Client: The target is a DNA-binding protein from Alteromonadales.

Target sequence: MSNKISTSQLAFELSLQFGAIVNIQDLAHLFGVKSKLDKQYIDTLRQKGLKTFKLVDSNKAPHLVLTYDFLEFIRNQMDNR

Starting binder: DFFNALKDPKVKKKVKKYKKEFSKEDPDLEVDDEMFFNGLKLVGIMIALSGGDPEKAFEVIEDNKPDSKESRKRFRLMKRVVLKVIEELEEEN

In silico complex, binder last:
Amino acid sequence: MSNKISTSQLAFELSLQFGAIVNIQDLAHLFGVKSKLDKQYIDTLRQKGLKTFKLVDSNKAPHLVLTYDFLEFIRNQMDNR
Amino acid sequence: DFFNALKDPKVKKKVKKYKKEFSKEDPDLEVDDEMFFNGLKLVGIMIALSGGDPEKAFEVIEDNKPDSKESRKRFRLMKRVVLKVIEELEEEN
């Protein structure tokens, strides 16, 4: 096994697909979810280390994630195995 | 590697073919082709992060996906398509 693709290159590739800031609902495709994610599920991901934010202080505002933070979250999940 | 293979139109055709074939097991599951393919791109990124280990990527998805019947069915479909495509890519080499 060789580590042919750096985290920076993967963040670049993910940014091409979703942009540098992405709605967490759009990331849900990775987890096989079509339906709207509820707040409790999002809070669970935060407790596991996913860094999220909102552009405005509103319950209706989408939960956003930097693509770099998403990749770091995934890598940490893999490393804890 | 799987992520780069997804850029090939021939592989995109295989993905659509196997998605349709394997979806017959869950006929009530509605999966948009574009959404499904974008999900596979994310899986490809995860496989690359694991150093080329699809099973490690699947374990992370399993542990972090929502606990619902829809989520389990979509993940099963995605996993079968990914593994089938990888199998064929390895046979062609």

Consultant: Every structure and outcome here is computed, with no measurement of binding behind it.

Client: What does S50A do? The binder's S50 rests against the target's M78.

Consultant: Predicted binding is unchanged, so the starting binder remains the template, our running best. Alanine still touches that methionine, suggesting the hydroxyl is dispensable.

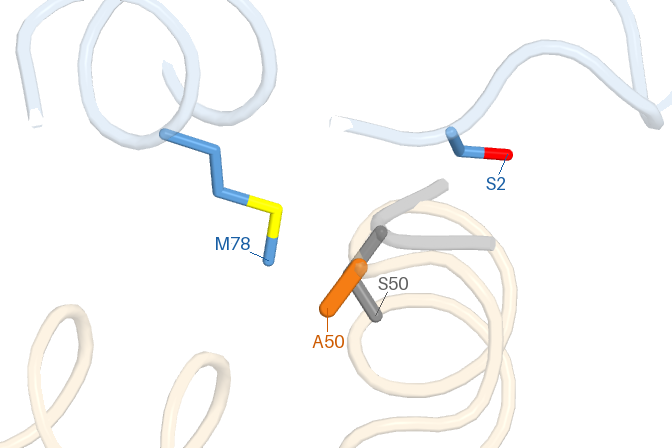
S50A near the target's M78, with the old side chain gray, the new one orange and target residues blue. In every panel, a dashed line is a polar contact in that particular model; the text goes by what most predictions agree on, which may be fewer bonds.

Client: How about L49Q+N64Q? L49 touches the target's L10, I74 and M78, while N64 meets its F31 and F73 and hydrogen-bonds to its Y41 backbone, K48 and Q77.

Consultant: Predicted binding is greatly reduced, and no reliable bound arrangement emerges. A polar amide may suit the greasy patch around position 49 poorly, but either mutation could be responsible.

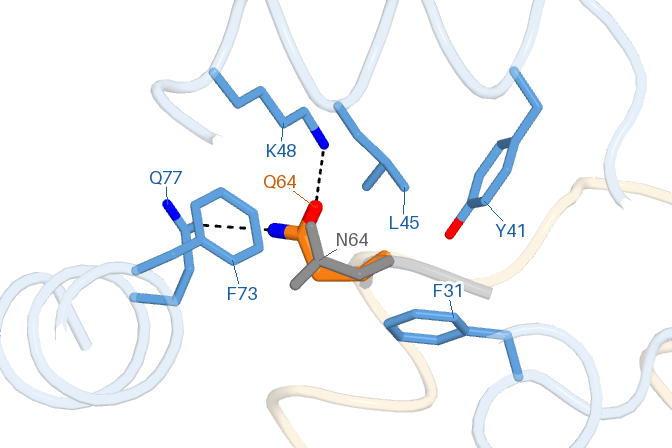
N64Q with the target's F31, Y41, K48, F73 and Q77.

Client: And A57I+K65L? A57 only grazes the target's M78, and K65 lies against its F31.

Consultant: This variant improves predicted binding and becomes the template. I57 packs against that methionine, L65 keeps the phenylalanine contact, and the binder's V43 now reaches it too. Either mutation could help by burying more hydrophobic surface.

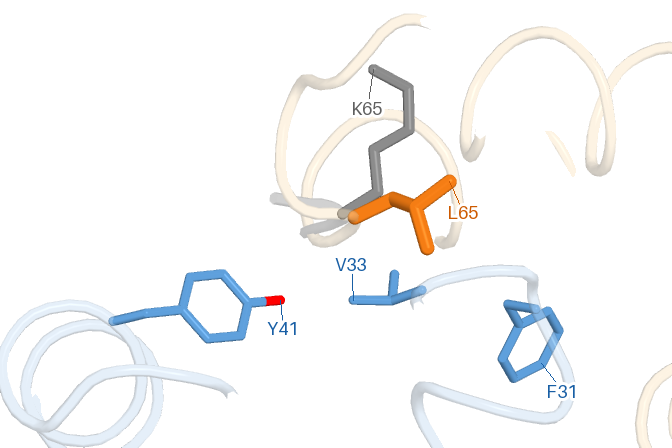
K65L beside the target's F31, V33 and Y41.

Client: What about K41N+L49D? K41 touches the target's Q17, and L49 now sits among its L10, L71, I74, R75 and M78.

Consultant: Predicted binding is reduced, so the template stays. N41 hydrogen-bonds to the target's Q17, and D49 forms a salt bridge with its R75 but keeps only L10 among the hydrophobic partners. The polar gains probably cannot repay the lost packing.

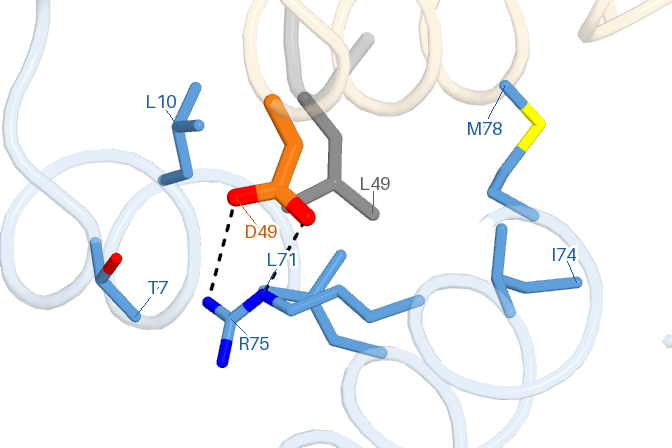
L49D amid the target's L10, L71, I74, R75 and M78.

Client: Consider L42V+L49Y. L42 contacts the target's L14, F18 and F31, and L49 occupies the patch just described.

Consultant: The pair greatly reduces predicted binding. V42 touches the target's F18 and L30 but loses L14 and F31. Y49 hydrogen-bonds to its T7, R75 and L71 backbone, yet loses I74. Valine may be too short, tyrosine too bulky, or both.

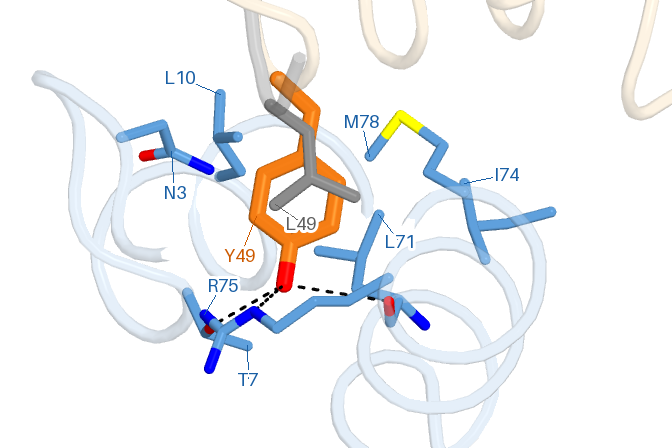
L49Y with the target's T7, L10, L71, R75 and M78.

Client: What happens with D1Q+P66F? D1 has no lasting target contact, while P66 rests on the target's V33 and Y41.

Consultant: Predicted binding is essentially unchanged, and neither mutation is kept. Q1 stays uninvolved, and F66 exchanges the target's Y41 for F31, perhaps an even trade.

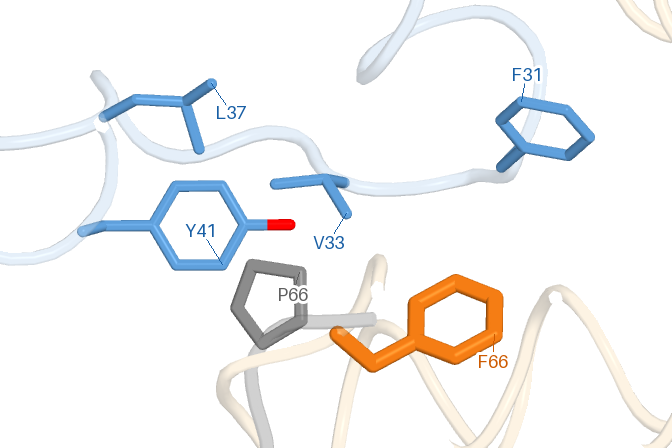
P66F near the target's F31, V33 and Y41.

Client: And N38K alone? In the template, N38 touches the target's F18.

Consultant: With lysine, predicted binding is improved, giving a new template. K38 contacts the target's F18 and L30, and the binder's F75 gains its F31. Lysine's long carbon chain probably covers the hydrophobic surface while its charged tip stays in water.

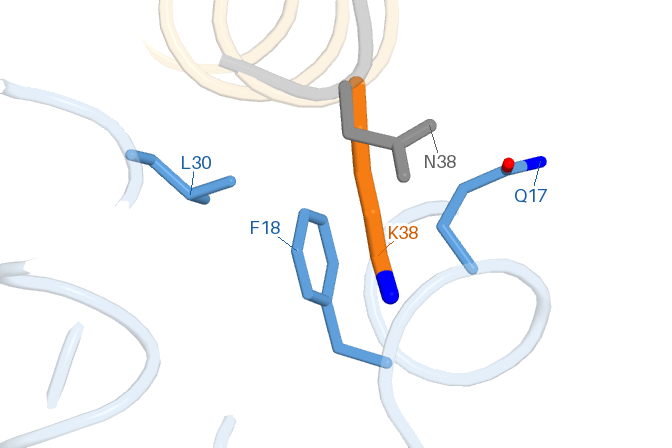
N38K beside the target's Q17, F18 and L30.

Client: How does L42W+E59W fare? L42 touches the target's L14, F18, L30 and F31, and E59 makes a salt bridge with its R81.

Consultant: It leaves predicted binding about the same, so the template stands. W42 gains the target's V22, L27 and F70 but loses F31, while W59 leans on its R81. Position 42 apparently has room for a large ring, without an evident benefit.

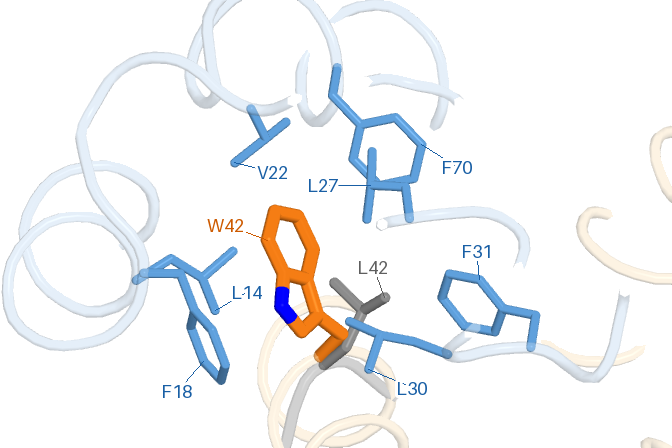
L42W among the target's L14, F18, V22, L27, L30 and F70.

Client: What of L42E+I57Y? L42 sits in that same hydrophobic cluster, and I57 touches the target's M78.

Consultant: Here predicted binding is sharply reduced. E42 hydrogen-bonds to the target's H29 but loses L14 and F31, and Y57 makes only glancing contacts. Burying a carboxylate is likely costly, though the tyrosine may also fit badly.

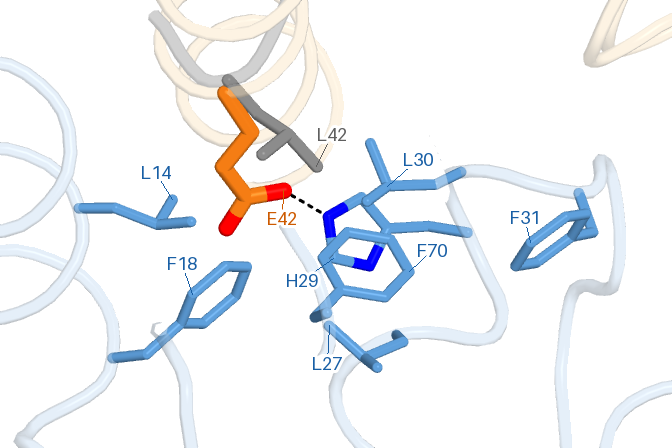
L42E with the target's L14, F18, H29, L30 and F31.

Client: Take F3A+I61P. F3 lies against the target's E13, and I61 against its F31.

Consultant: Predicted binding is greatly reduced, with no dependable placement of the binder. Proline lacks a backbone amide hydrogen and could disrupt the binder's fourth helix, while losing the phenylalanine ring may also contribute.

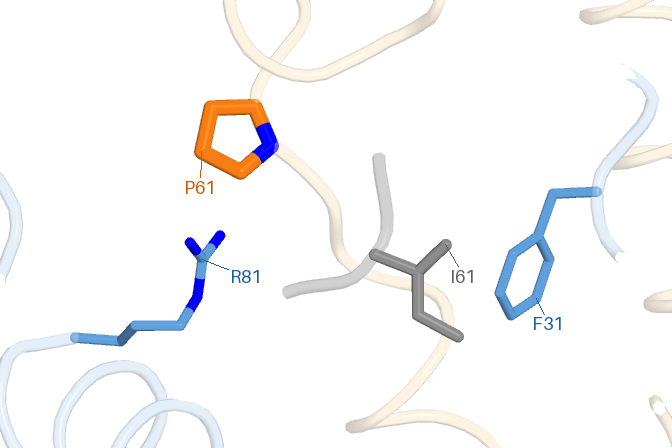
I61P laid onto the template's pose, with the target's F31 and R81.

Client: And E59D+N64L? E59 pairs with the target's R81, while N64 touches its F73 and hydrogen-bonds to its K48 and Y41 backbone.

Consultant: Predicted binding comes out unchanged, and we keep the template. D59 hardly reaches the arginine. L64 loses the bond to the target's K48 but retains the other two contacts, so neither lost polar interaction seems essential.

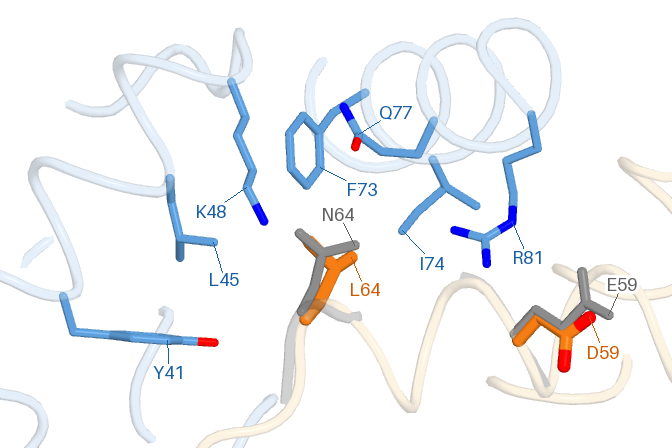
N64L and E59D with the target's Y41, K48, F73 and R81.

Client: What comes of M46W+I57M? M46 contacts the target's F70 and I74, and I57 its M78.

Consultant: This variant's predicted binding is much reduced. Both positions keep their partners and W46 adds the target's F31, but the binder's L42 loses its contact with F18. The bulky ring may push neighbouring residues out of place, although the mutations' effects cannot be separated.

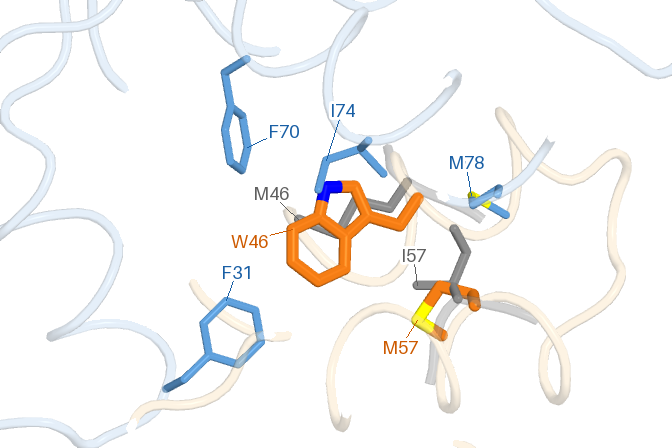
M46W and I57M near the target's F31, F70, I74 and M78.

Client: How about D1M+N4K? Neither original residue touches the target consistently.

Consultant: Predicted binding is improved, and both mutations enter the template. The new residues make no consistent contact either, though the binder's F3 gains the target's L10 and its L49 gains the target's T7. Any effect seems indirect, and the contacts leave the cause unclear.

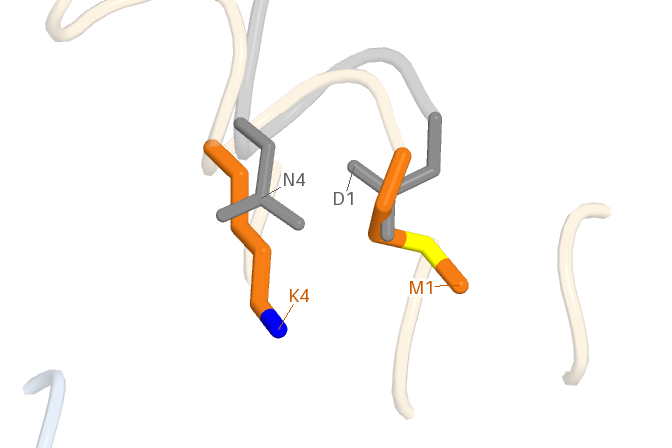
D1M and N4K, with no target residue close enough to draw.

Client: Then K38G+K56E? K38 rests on the target's F18, and K56 on its M78.

Consultant: Together they reduce predicted binding. E56 keeps its contact, whereas G38 merely brushes the target. That fits a need for reach at position 38, but glycine may also loosen the helix, and the charge reversal could matter.

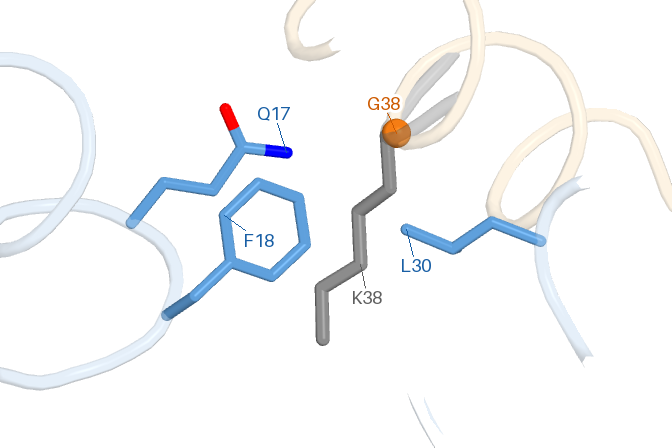
K38G beside the target's Q17, F18 and L30.

Client: What does K41Y+E59L give? K41 touches and hydrogen-bonds to the target's Q17, while E59 now scarcely reaches its R81.

Consultant: Improved predicted binding makes this the template. The binder's Y41 lies against the target's L14 and Q17, and L59 against its R81. The ring plausibly extends the hydrophobic interface, and leucine may suit arginine's carbon chain, but neither earns the credit alone.

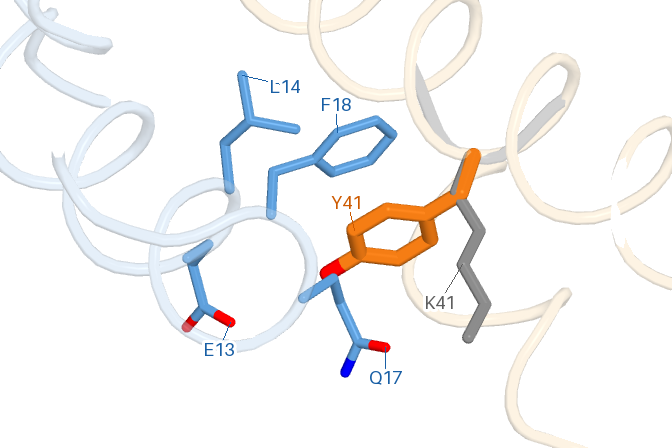
K41Y with the target's E13, L14, Q17 and F18.

Client: And I45V+V60Y? I45 contacts the target's L10, L14 and L71, and V60 its I74, Q77 and M78.

Consultant: Predicted binding is strongly reduced. V45 keeps the same partners, Y60 loses the target's M78, and the binder's V43 loses the target's F31. Tyrosine may wedge the surfaces apart, or the smaller valine may pack more loosely.

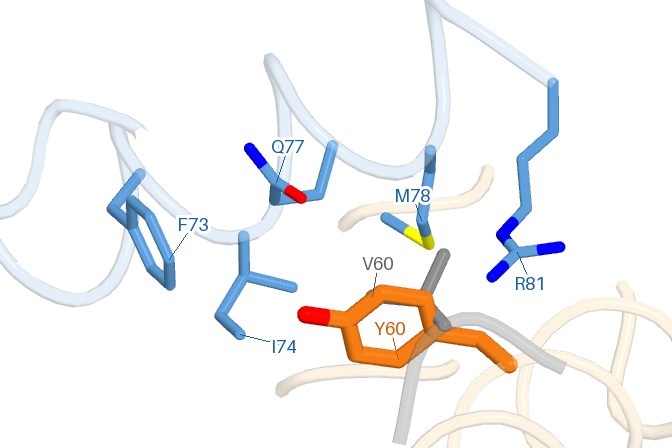
V60Y near the target's I74, Q77 and M78.

Client: What about G39M+L65W? G39 just skims the target's L30, and L65 touches its F31 and V33.

Consultant: The result is reduced predicted binding. M39 meets the target's L30 and F31, and W65 its A28, F31 and F70. However, the binder's own F75 and M78 lose that F31 contact, so the extra bulk may displace existing packing.

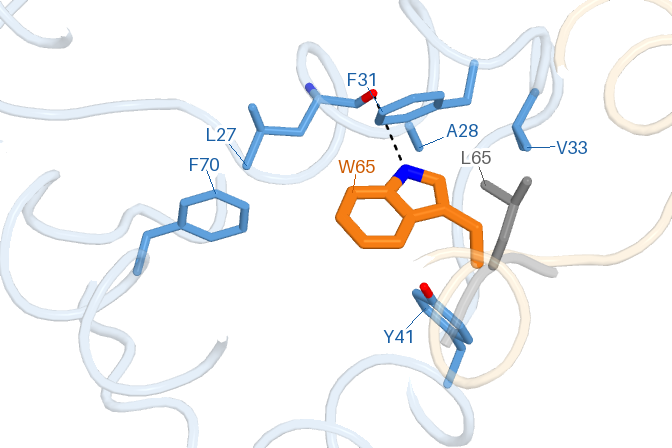
L65W among the target's A28, F31, V33 and F70.

Client: How does A48D+I61W turn out? A48 touches the target's L10, and I61 its F31.

Consultant: For this pair, predicted binding is greatly reduced. Both keep their partners, but the binder's F3 loses the target's L10, and L65 loses the target's F31. A charge against leucine, a crowding tryptophan, or both could explain it.

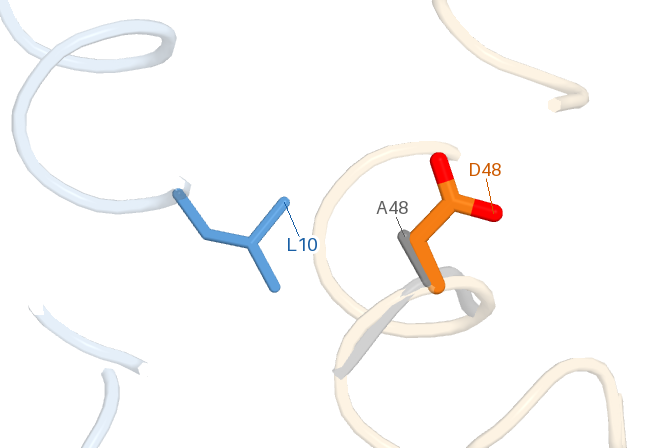
A48D beside the target's L10.

Client: Which design is best overall?

Consultant: It is the template carrying D1M+N4K+N38K+K41Y+A57I+E59L+K65L. Its modelled interface is confident, and predicted binding is greatly improved over the start.

Final binder: MFFKALKDPKVKKKVKKYKKEFSKEDPDLEVDDEMFFKGLYLVGIMIALSGGDPEKIFLVIEDNLPDSKESRKRFRLMKRVVLKVIEELEEEN

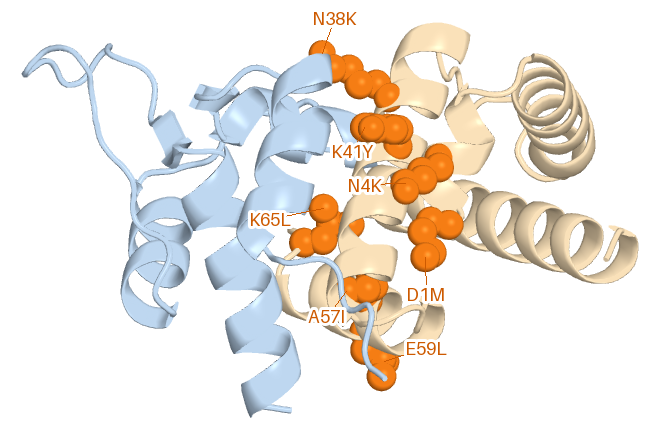
The final complex, with the target pale blue, the binder pale orange and side chains that differ from the start as orange spheres.

Client: So what does this target want from a binder?

Consultant: The predictions favor closely fitted hydrophobic side chains, mainly on the binder's third and fourth helices. L42, I45, M46 and L49 cover the target's L10, L14, F18, F70, L71 and I74. The binder's I57 and V60 meet the target's M78, while V43, I61 and L65 surround its F31. Medium-sized nonpolar residues suit this core, with a small one at 48.

At the edges, they favor long lysine at binder position 38, the only improvement isolated by a single mutation, and tyrosine at 41 together with leucine at 59. The binder's K7 and D63 pair with the target's E13 and R81, although the salt bridge from 59 appears expendable.

The predictions disfavor acidic residues at binder positions 42, 48 and 49, proline at 61, and large rings at 46, 49, 57, 60, 61 and 65, though each warning comes from paired mutations. Added bulk or a new hydrogen bond seems a poor bargain when it disturbs the packing already there.